The surface that this binder covers is a face of β-strands and adjoining loops on a bacterial CSD domain-containing protein. Phenylalanines and a methionine form an exposed nonpolar patch, with several arginines around it and a run of acidic loop residues to one side. The binder is a minibinder of 85 residues.

The target sequence is: MPKGTIRRLMDRGFGFIKTEQEEDLFFHRNDIEGVEFNSLNEGQEVEFERGQGRDGRPAAVKVRLAQPEGE

The starting design is: SEEEEIIIVKVRNIRFLSEDIIKGERKATERVKNRLLIIISRLQKYVKDPELKRLYDKLKNEGLSKEIAKELHKFILKRYPKYLQ

Computed backbone of the complex, before any changes:
């Protein structure tokens, strides 16, 4: 599963995931699974699938908190 | 608005990349330069800012360095603060 770290959460209901890519991945609150957007914190590790973003921006869908390593 | 969200995302991605380069957390490679150029070019469709155009040209002609990353970072913070809140 692709993984990344939440770099920024916006009060407007979207955020950014830092990954190995050259550009952070955008995600919308409607594309989160298993938790509420307001319960997320910057620095948390997440799993996701790559999606197509508006205006050519890289985006993530099916975003969820990553399981701890060694599970 | 939809347009405002697009501008916020682009402005923040420029800031993130420039910060990562300034901090040494990302190498100033040709790939990163090209991604910055693309993001800035797309941002220019929504903002008419001659200084942004000048920085685009400077980045394209001179390449990516910590010095140019600092210049771009400072410009974004000064010129587009409302999109960084």
């Amino acid at each position: 599963m692709p993984k990344g770290t939440i770099r920024r959460l916006m009060d407007r209901g979207f955020g950014f995931i830092k990954t190995e890519q050259e550009e952070d991945l955008f995600f919308h609150r409607n594309d989160i699974e298993g938790v509420e957007f307001n319960s997320l914190n910057e620095g948390q590790e997440v799993e996701f699938e790559r999606g197509q973003g508006r205006d050519g921006r890289p985006a993530a869908v099916k975003v969820r908190l990553a399981q701890p390593e060694g599970e | 608005s939809e347009e405002e969200e697009i501008i916020i995302v682009k402005v923040r991605n420029i800031r993130f990349l420039s910060e990562d380069i300034i901090k040494g957390e990302r190498k100033a490679t040709e790939r990163v330069k090209n991604r910055l150029l693309i993001i800035i070019s797309r941002l220019q469709k929504y903002v008419k800012d001659p200084e942004l155009k000048r920085l685009y040209d400077k980045l394209k002609n001179e390449g990516l360095s910590k010095e140019i990353a600092k210049e771009l970072h400072k410009f974004i913070l000064k010129r587009y603060p409302k999109y960084l809140q």

Every structure and every effect on binding described here is predicted by computation, not measured.

At the start, the binder's first helix lies across target M10, F14, F16 and F26, and its acidic residues pair with target R7, R12 and R54. The second helix meets target E22 and E23 in the acidic loop. Each round mutates the running best, initially the starting design, and is compared with it.

Round 1 makes two mutations in the first helix, K to Y at position 10 and R to F at position 12, and predicted affinity rises sharply. Binder K10 has a salt bridge to target D55, whereas Y10 rests against target R57 and hydrogen-bonds to it. Binder F12 touches target R8, M10 and F16 as the arginine does, but without putting a positive charge beside R8. Less repulsion and a better nonpolar match are plausible reasons, though neither mutation can be credited alone. Both are carried forward.

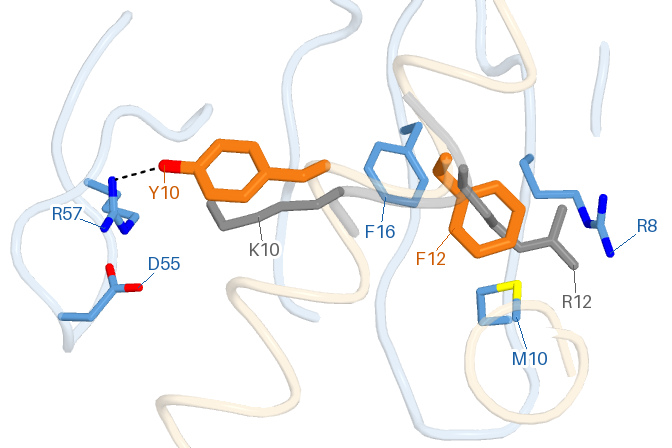
K to Y at position 10 and R to F at position 12, with old side chains gray, new ones orange, and target R8, M10, F16, D55 and R57 blue. Only one of the repeated predictions is pictured each time, with dashes for its possible hydrogen bonds; only those that persist from model to model count as bonds in the text.

In round 2, R to K at position 31, in the second helix, leaves predicted affinity about the same. Lysine preserves both the contact and the salt bridge with target E22, so either long, positive side chain appears to serve. The running best keeps R31.

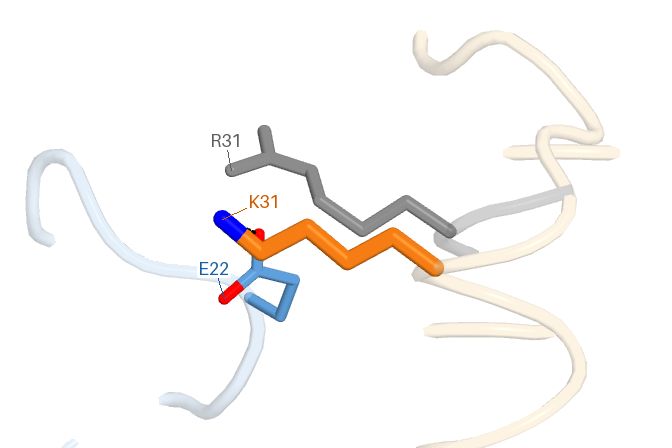
R to K at position 31, beside target E22.

Round 3 pairs I to A at position 8 with F to Y at position 12, and comes out behind in the prediction. Binder A8 still touches target F14, while Y12 gives up target M10 and hydrogen-bonds to target D24. Nearby, binder F16 loses contact with target F16 and D24, and binder D20 loses its salt bridge to target R7. The new hydrogen bond apparently does not repay these losses, which cannot be assigned to either mutation.

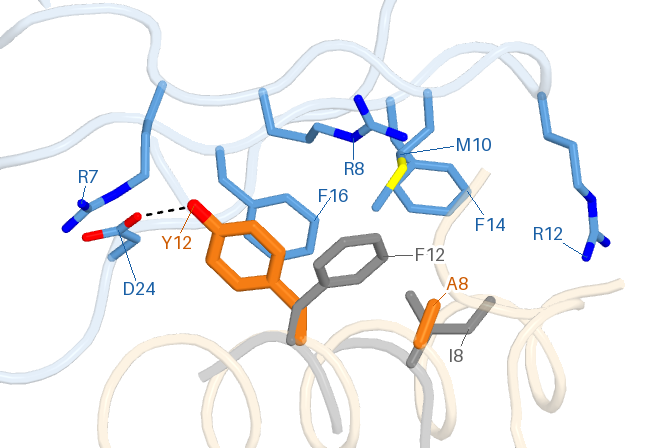
I to A at position 8 and F to Y at position 12, with target residues including M10, F14, F16 and D24.

With I to Y at position 8 in round 4, predicted affinity falls steeply. The isoleucine lies against target F14, and the tyrosine touches both F14 and target R12. These contacts do not explain the drop. Perhaps a large ring fits here less comfortably than a compact aliphatic group.

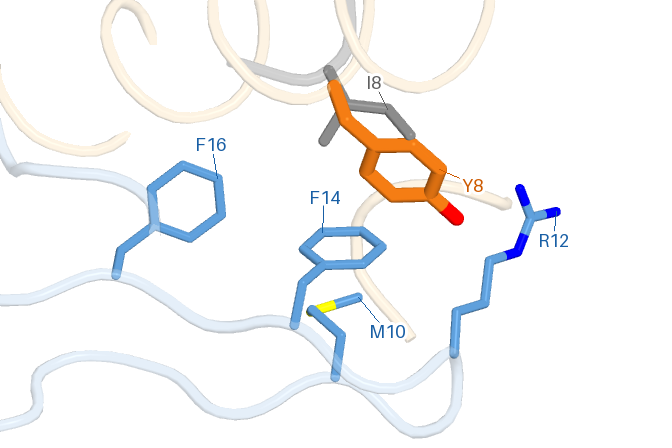
I to Y at position 8, near target M10, R12, F14 and F16.

Round 5, I to F at position 8 with I to L at position 39, comes out far behind in the prediction. In the running best, binder I8 touches target F14, and I39 in the second helix touches target E23. The variant cannot be placed reliably on the target. Trouble with a ring at position 8 would agree with round 4, but the leucine may contribute too.

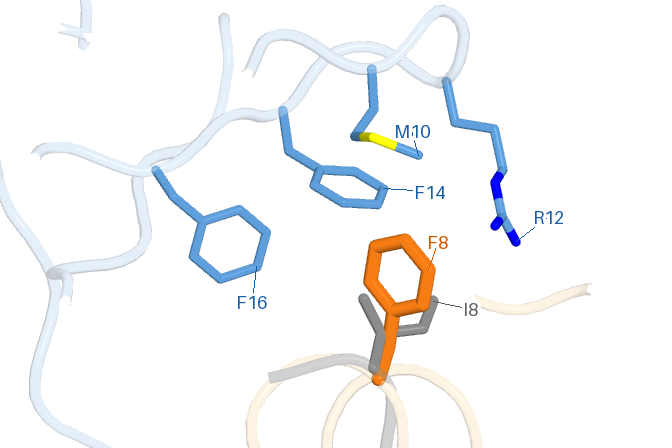
I to F at position 8, with target M10, R12, F14 and F16.

Round 6 combines D to Q at position 20 with Q to V at position 85, and predicted affinity falls a long way. Binder D20, in the first helix, forms a salt bridge with target R7, while the terminal Q85 only grazes target M10. The variant has no dependable modelled arrangement. Loss of the charge pair is a reasonable suspect, though it is not tested alone.

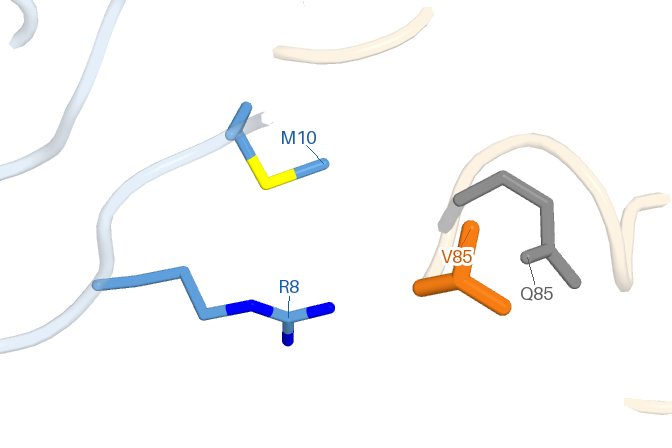
Q to V at position 85, with target R8 and M10.

In round 7, F to L at position 16, in the first helix, puts the design behind in the prediction. The binder's phenylalanine touches target R7, F16 and D24. Leucine retains R7 and D24 but no longer reaches target F16. Binder I8 picks up target M10 and F16, yet this seems not to replace the broad contact of the ring.

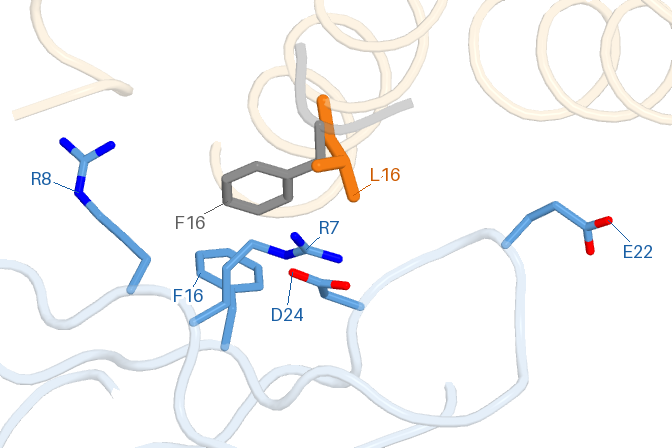
F to L at position 16, among target R7, R8, F16, E22 and D24.

In round 8, R to A at position 35, in the second helix, puts the design ahead in the prediction. The arginine touches target E22 and E23 and forms a salt bridge with E23, while alanine keeps only the E22 contact. The contacts offer no reason for the gain. In general, an exposed salt bridge may return little for the cost of immobilizing a long side chain. A35 joins the running best.

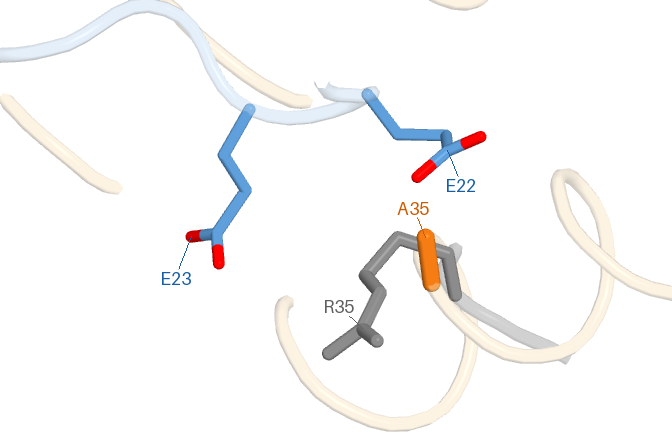
R to A at position 35, beside target E22 and E23.

Round 9 tries P to G at position 81, and the prediction stays about level. Neither residue makes lasting contact with the target from this binder loop, so any added backbone freedom seems to matter little to the interface. The proline stays.

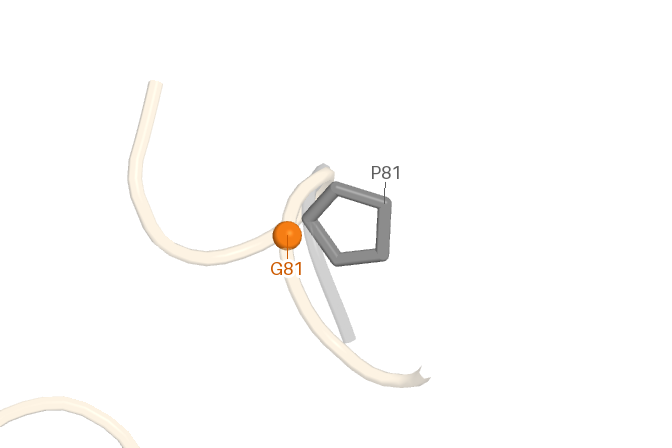
P to G at position 81, with no target residue near enough to draw.

Round 10 introduces F to Y at position 16, and predicted affinity falls sharply. The phenylalanine now sits against target R7, R8, F16 and D24, but tyrosine holds only the arginines. The added hydroxyl may push the ring out of its seat. Like leucine, tyrosine loses target F16, which suggests that the contact between the two phenyl rings matters.

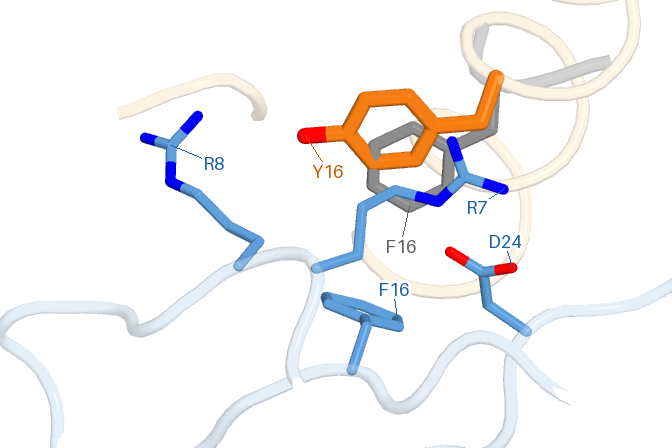
F to Y at position 16, among target R7, R8, F16 and D24.

After E to W at position 4 in round 11, predicted affinity is essentially unchanged. Near the start of the first helix, a salt bridge to target R12 gives way to packing against target R12 and F14. The two kinds of interaction seem to be of similar worth here, and binder E4 is retained.

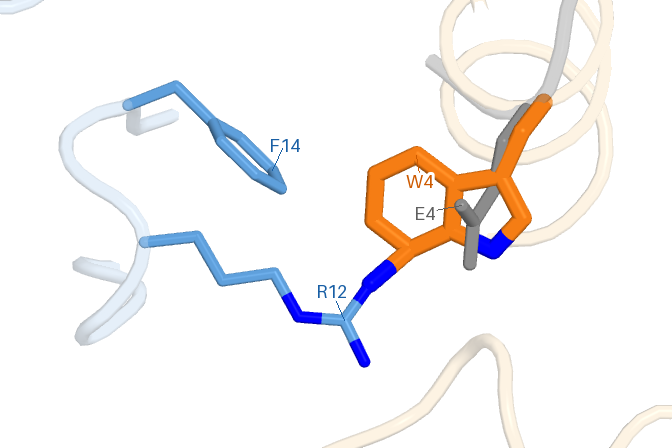
E to W at position 4, beside target R12 and F14.

Round 12 makes F to Y at position 12 on its own, and the variant comes out behind in the prediction. Tyrosine keeps the contacts with target R8, M10 and F16 and adds a hydrogen bond to R8, while binder Y10 gains packing against target R57. With no contact lost, the cause is uncertain. Partly burying a hydroxyl on this nonpolar patch may cost more than the hydrogen bond returns.

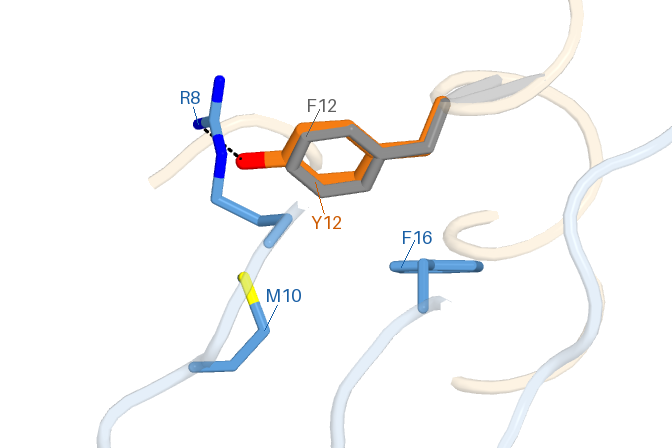
F to Y at position 12, against target R8, M10 and F16.

Round 13 reverses a charge in the second helix, R to E at position 42, and predicted affinity holds roughly steady. The salt bridge to target E23 disappears, and the glutamate finds no regular partner. As in round 8, pairing a charge with target E23 appears dispensable. The mutation is not kept.

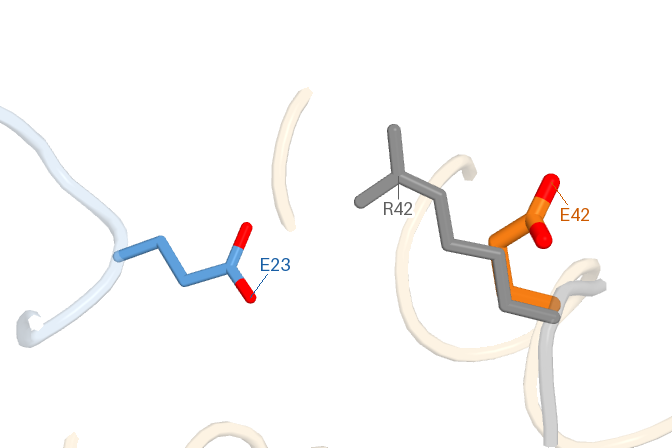
R to E at position 42, near target E23.

In round 14, F to K at position 12 leaves the design far behind in the prediction. The phenylalanine covers target R8, M10 and F16, whereas the lysine variant yields no trustworthy placement. Lysine removes the ring and would restore a positive charge near target R8. Taken with the arginine and tyrosine versions, this suggests a site that prefers an uncharged, nonpolar ring.

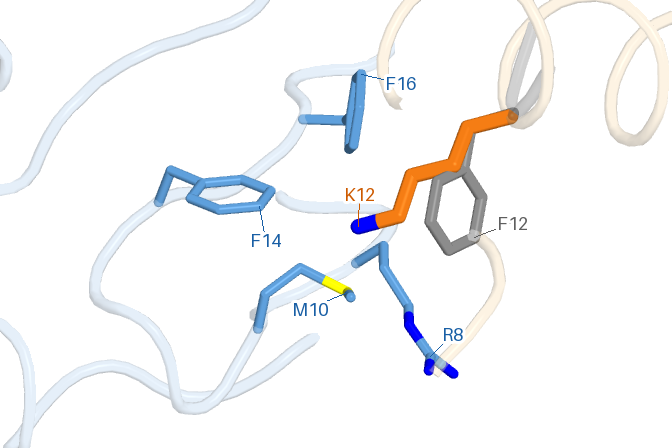
F to K at position 12, with the variant laid onto the earlier design's pose beside target R8, M10, F14 and F16.

Round 15 brings D into the first helix, F to D at position 16, and predicted affinity falls greatly. The ring's contacts are with target R7, R8, F16 and D24, but the new complex is too uncertain to read. Although the arginines might seem to invite an acid, aspartate offers little nonpolar surface and could be repelled by target D24.

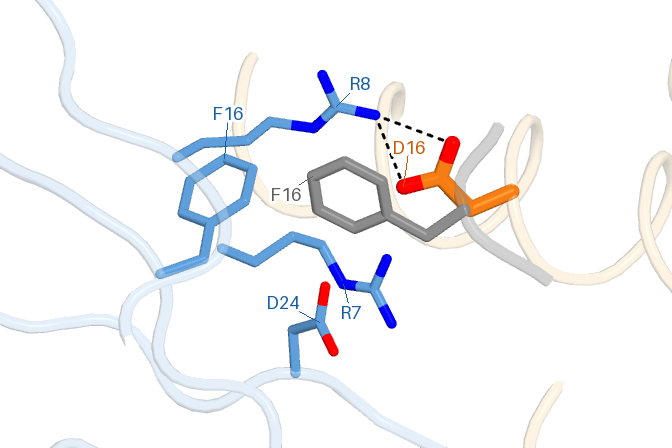
F to D at position 16, with target R7, R8, F16 and D24.

With R to M at position 15 in round 16, predicted affinity rises. This first-helix arginine has no persistent target contact, and methionine only brushes target R8. So little packing hardly explains the result. Removing a positive charge near the target's arginines may be the real benefit. M15 is carried forward.

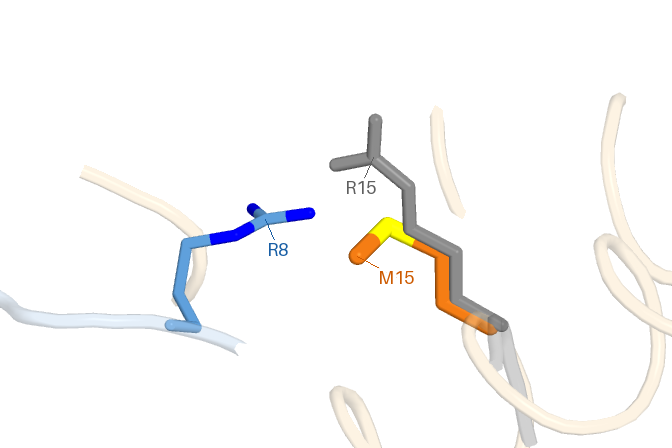
R to M at position 15, near target R8.

Round 17, Y to W at position 10, comes out behind in the prediction. Tyrosine hydrogen-bonds to target R57, whereas tryptophan only leans against it, and binder Y46 in the second helix also loses its hydrogen bond to R57. New contacts from binder E2 to target R54 and from binder V9 to target R57 do not make up the difference. The tyrosine hydroxyls seem to suit this arginine better than extra bulk does.

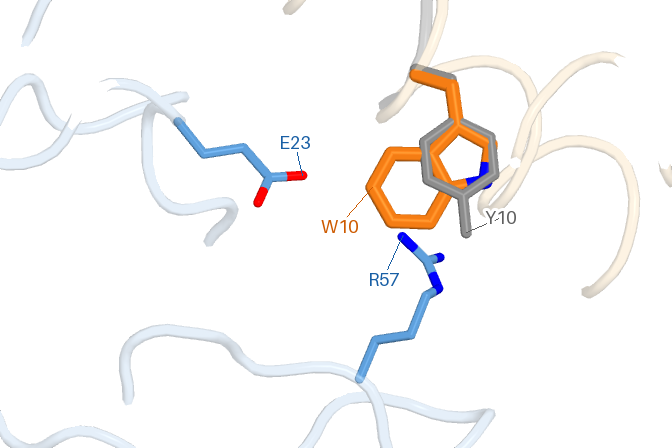
Y to W at position 10, with target E23 and R57.

Round 18 joins E to W at position 4 with E to D at position 5, and the prediction is about even. Binder W4 gives up the salt bridge to target R12 and scarcely reaches it. Position 5 loses its contact with target F26 and its salt bridge to target R54. Backbone hydrogen bonds form from binder D5 and I6 to target R57, while the bond from binder Y46 is lost. Gains and losses may cancel, and neither mutation is kept.

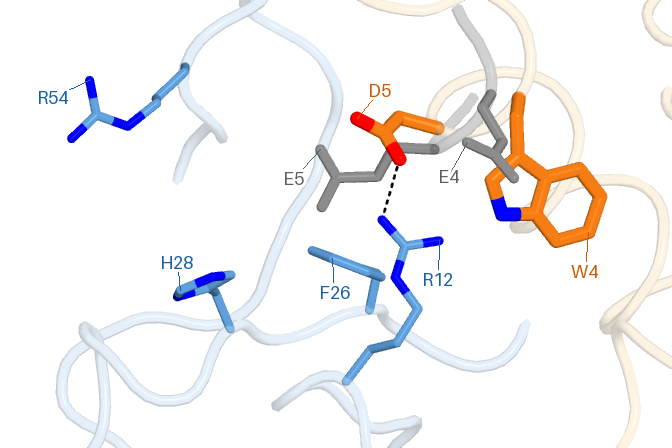
E to W at position 4 and E to D at position 5, with target R12, F26, H28 and R54.

Round 19 makes L to R at position 17 and D to Q at position 20, both in the first helix, and predicted affinity falls steeply. Position 17 trades packing against target E22 for a salt bridge to target E23, and position 20 loses its salt bridge to target R7. The binder shifts, gaining contacts near the start of the helix, while its V9 leaves target F16 and its N13 leaves target E23 and D24. Both variants containing Q20 fare very poorly, which points to a role for the aspartate without isolating it.

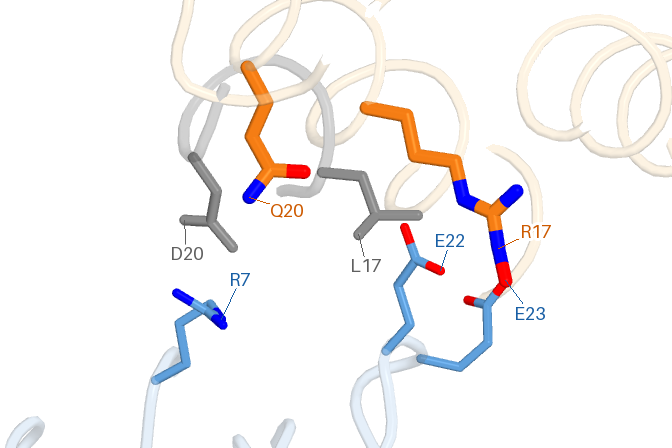
L to R at position 17 and D to Q at position 20, with target R7, E22 and E23.

The best design overall is the one from round 16, which comes out far ahead of the start in the prediction and has a confidently modelled interface. It carries K to Y at position 10, R to F at position 12, R to M at position 15 and R to A at position 35.

Its sequence is: SEEEEIIIVYVFNIMFLSEDIIKGERKATERVKNALLIIISRLQKYVKDPELKRLYDKLKNEGLSKEIAKELHKFILKRYPKYLQ

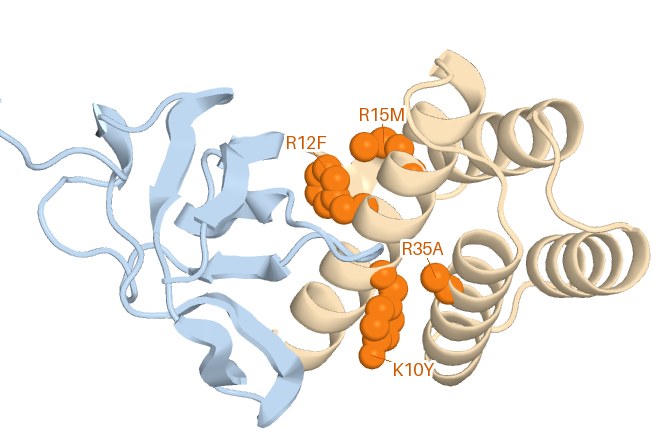
The whole final complex, with the target pale blue, the binder pale orange, and side chains that differ from the start as orange spheres.

Against this target, the predictions favor a helix that lays nonpolar side chains across the strands. Phenylalanine is preferred at binder positions 12 and 16, where both rings meet target F16. Beside them, compact I8 and V9 cover target F14, F16 and F26. Around this core, the favored design has a tyrosine at position 10 to hydrogen-bond with target R57 and an aspartate at position 20 to pair with target R7, though the evidence for the aspartate comes only from double mutations. Neutral methionine at position 15 and small alanine at position 35 are preferred to arginine, while positions 4, 5, 31, 42 and 81 tolerate the changes tried.

The predictions disfavor positive charge near target R8, a hydroxyl on either core phenylalanine, a smaller or acidic residue at binder position 16, a large ring at position 8 and tryptophan at position 10. They favor keeping the nonpolar core closely fitted over collecting salt bridges to the target's acidic loop.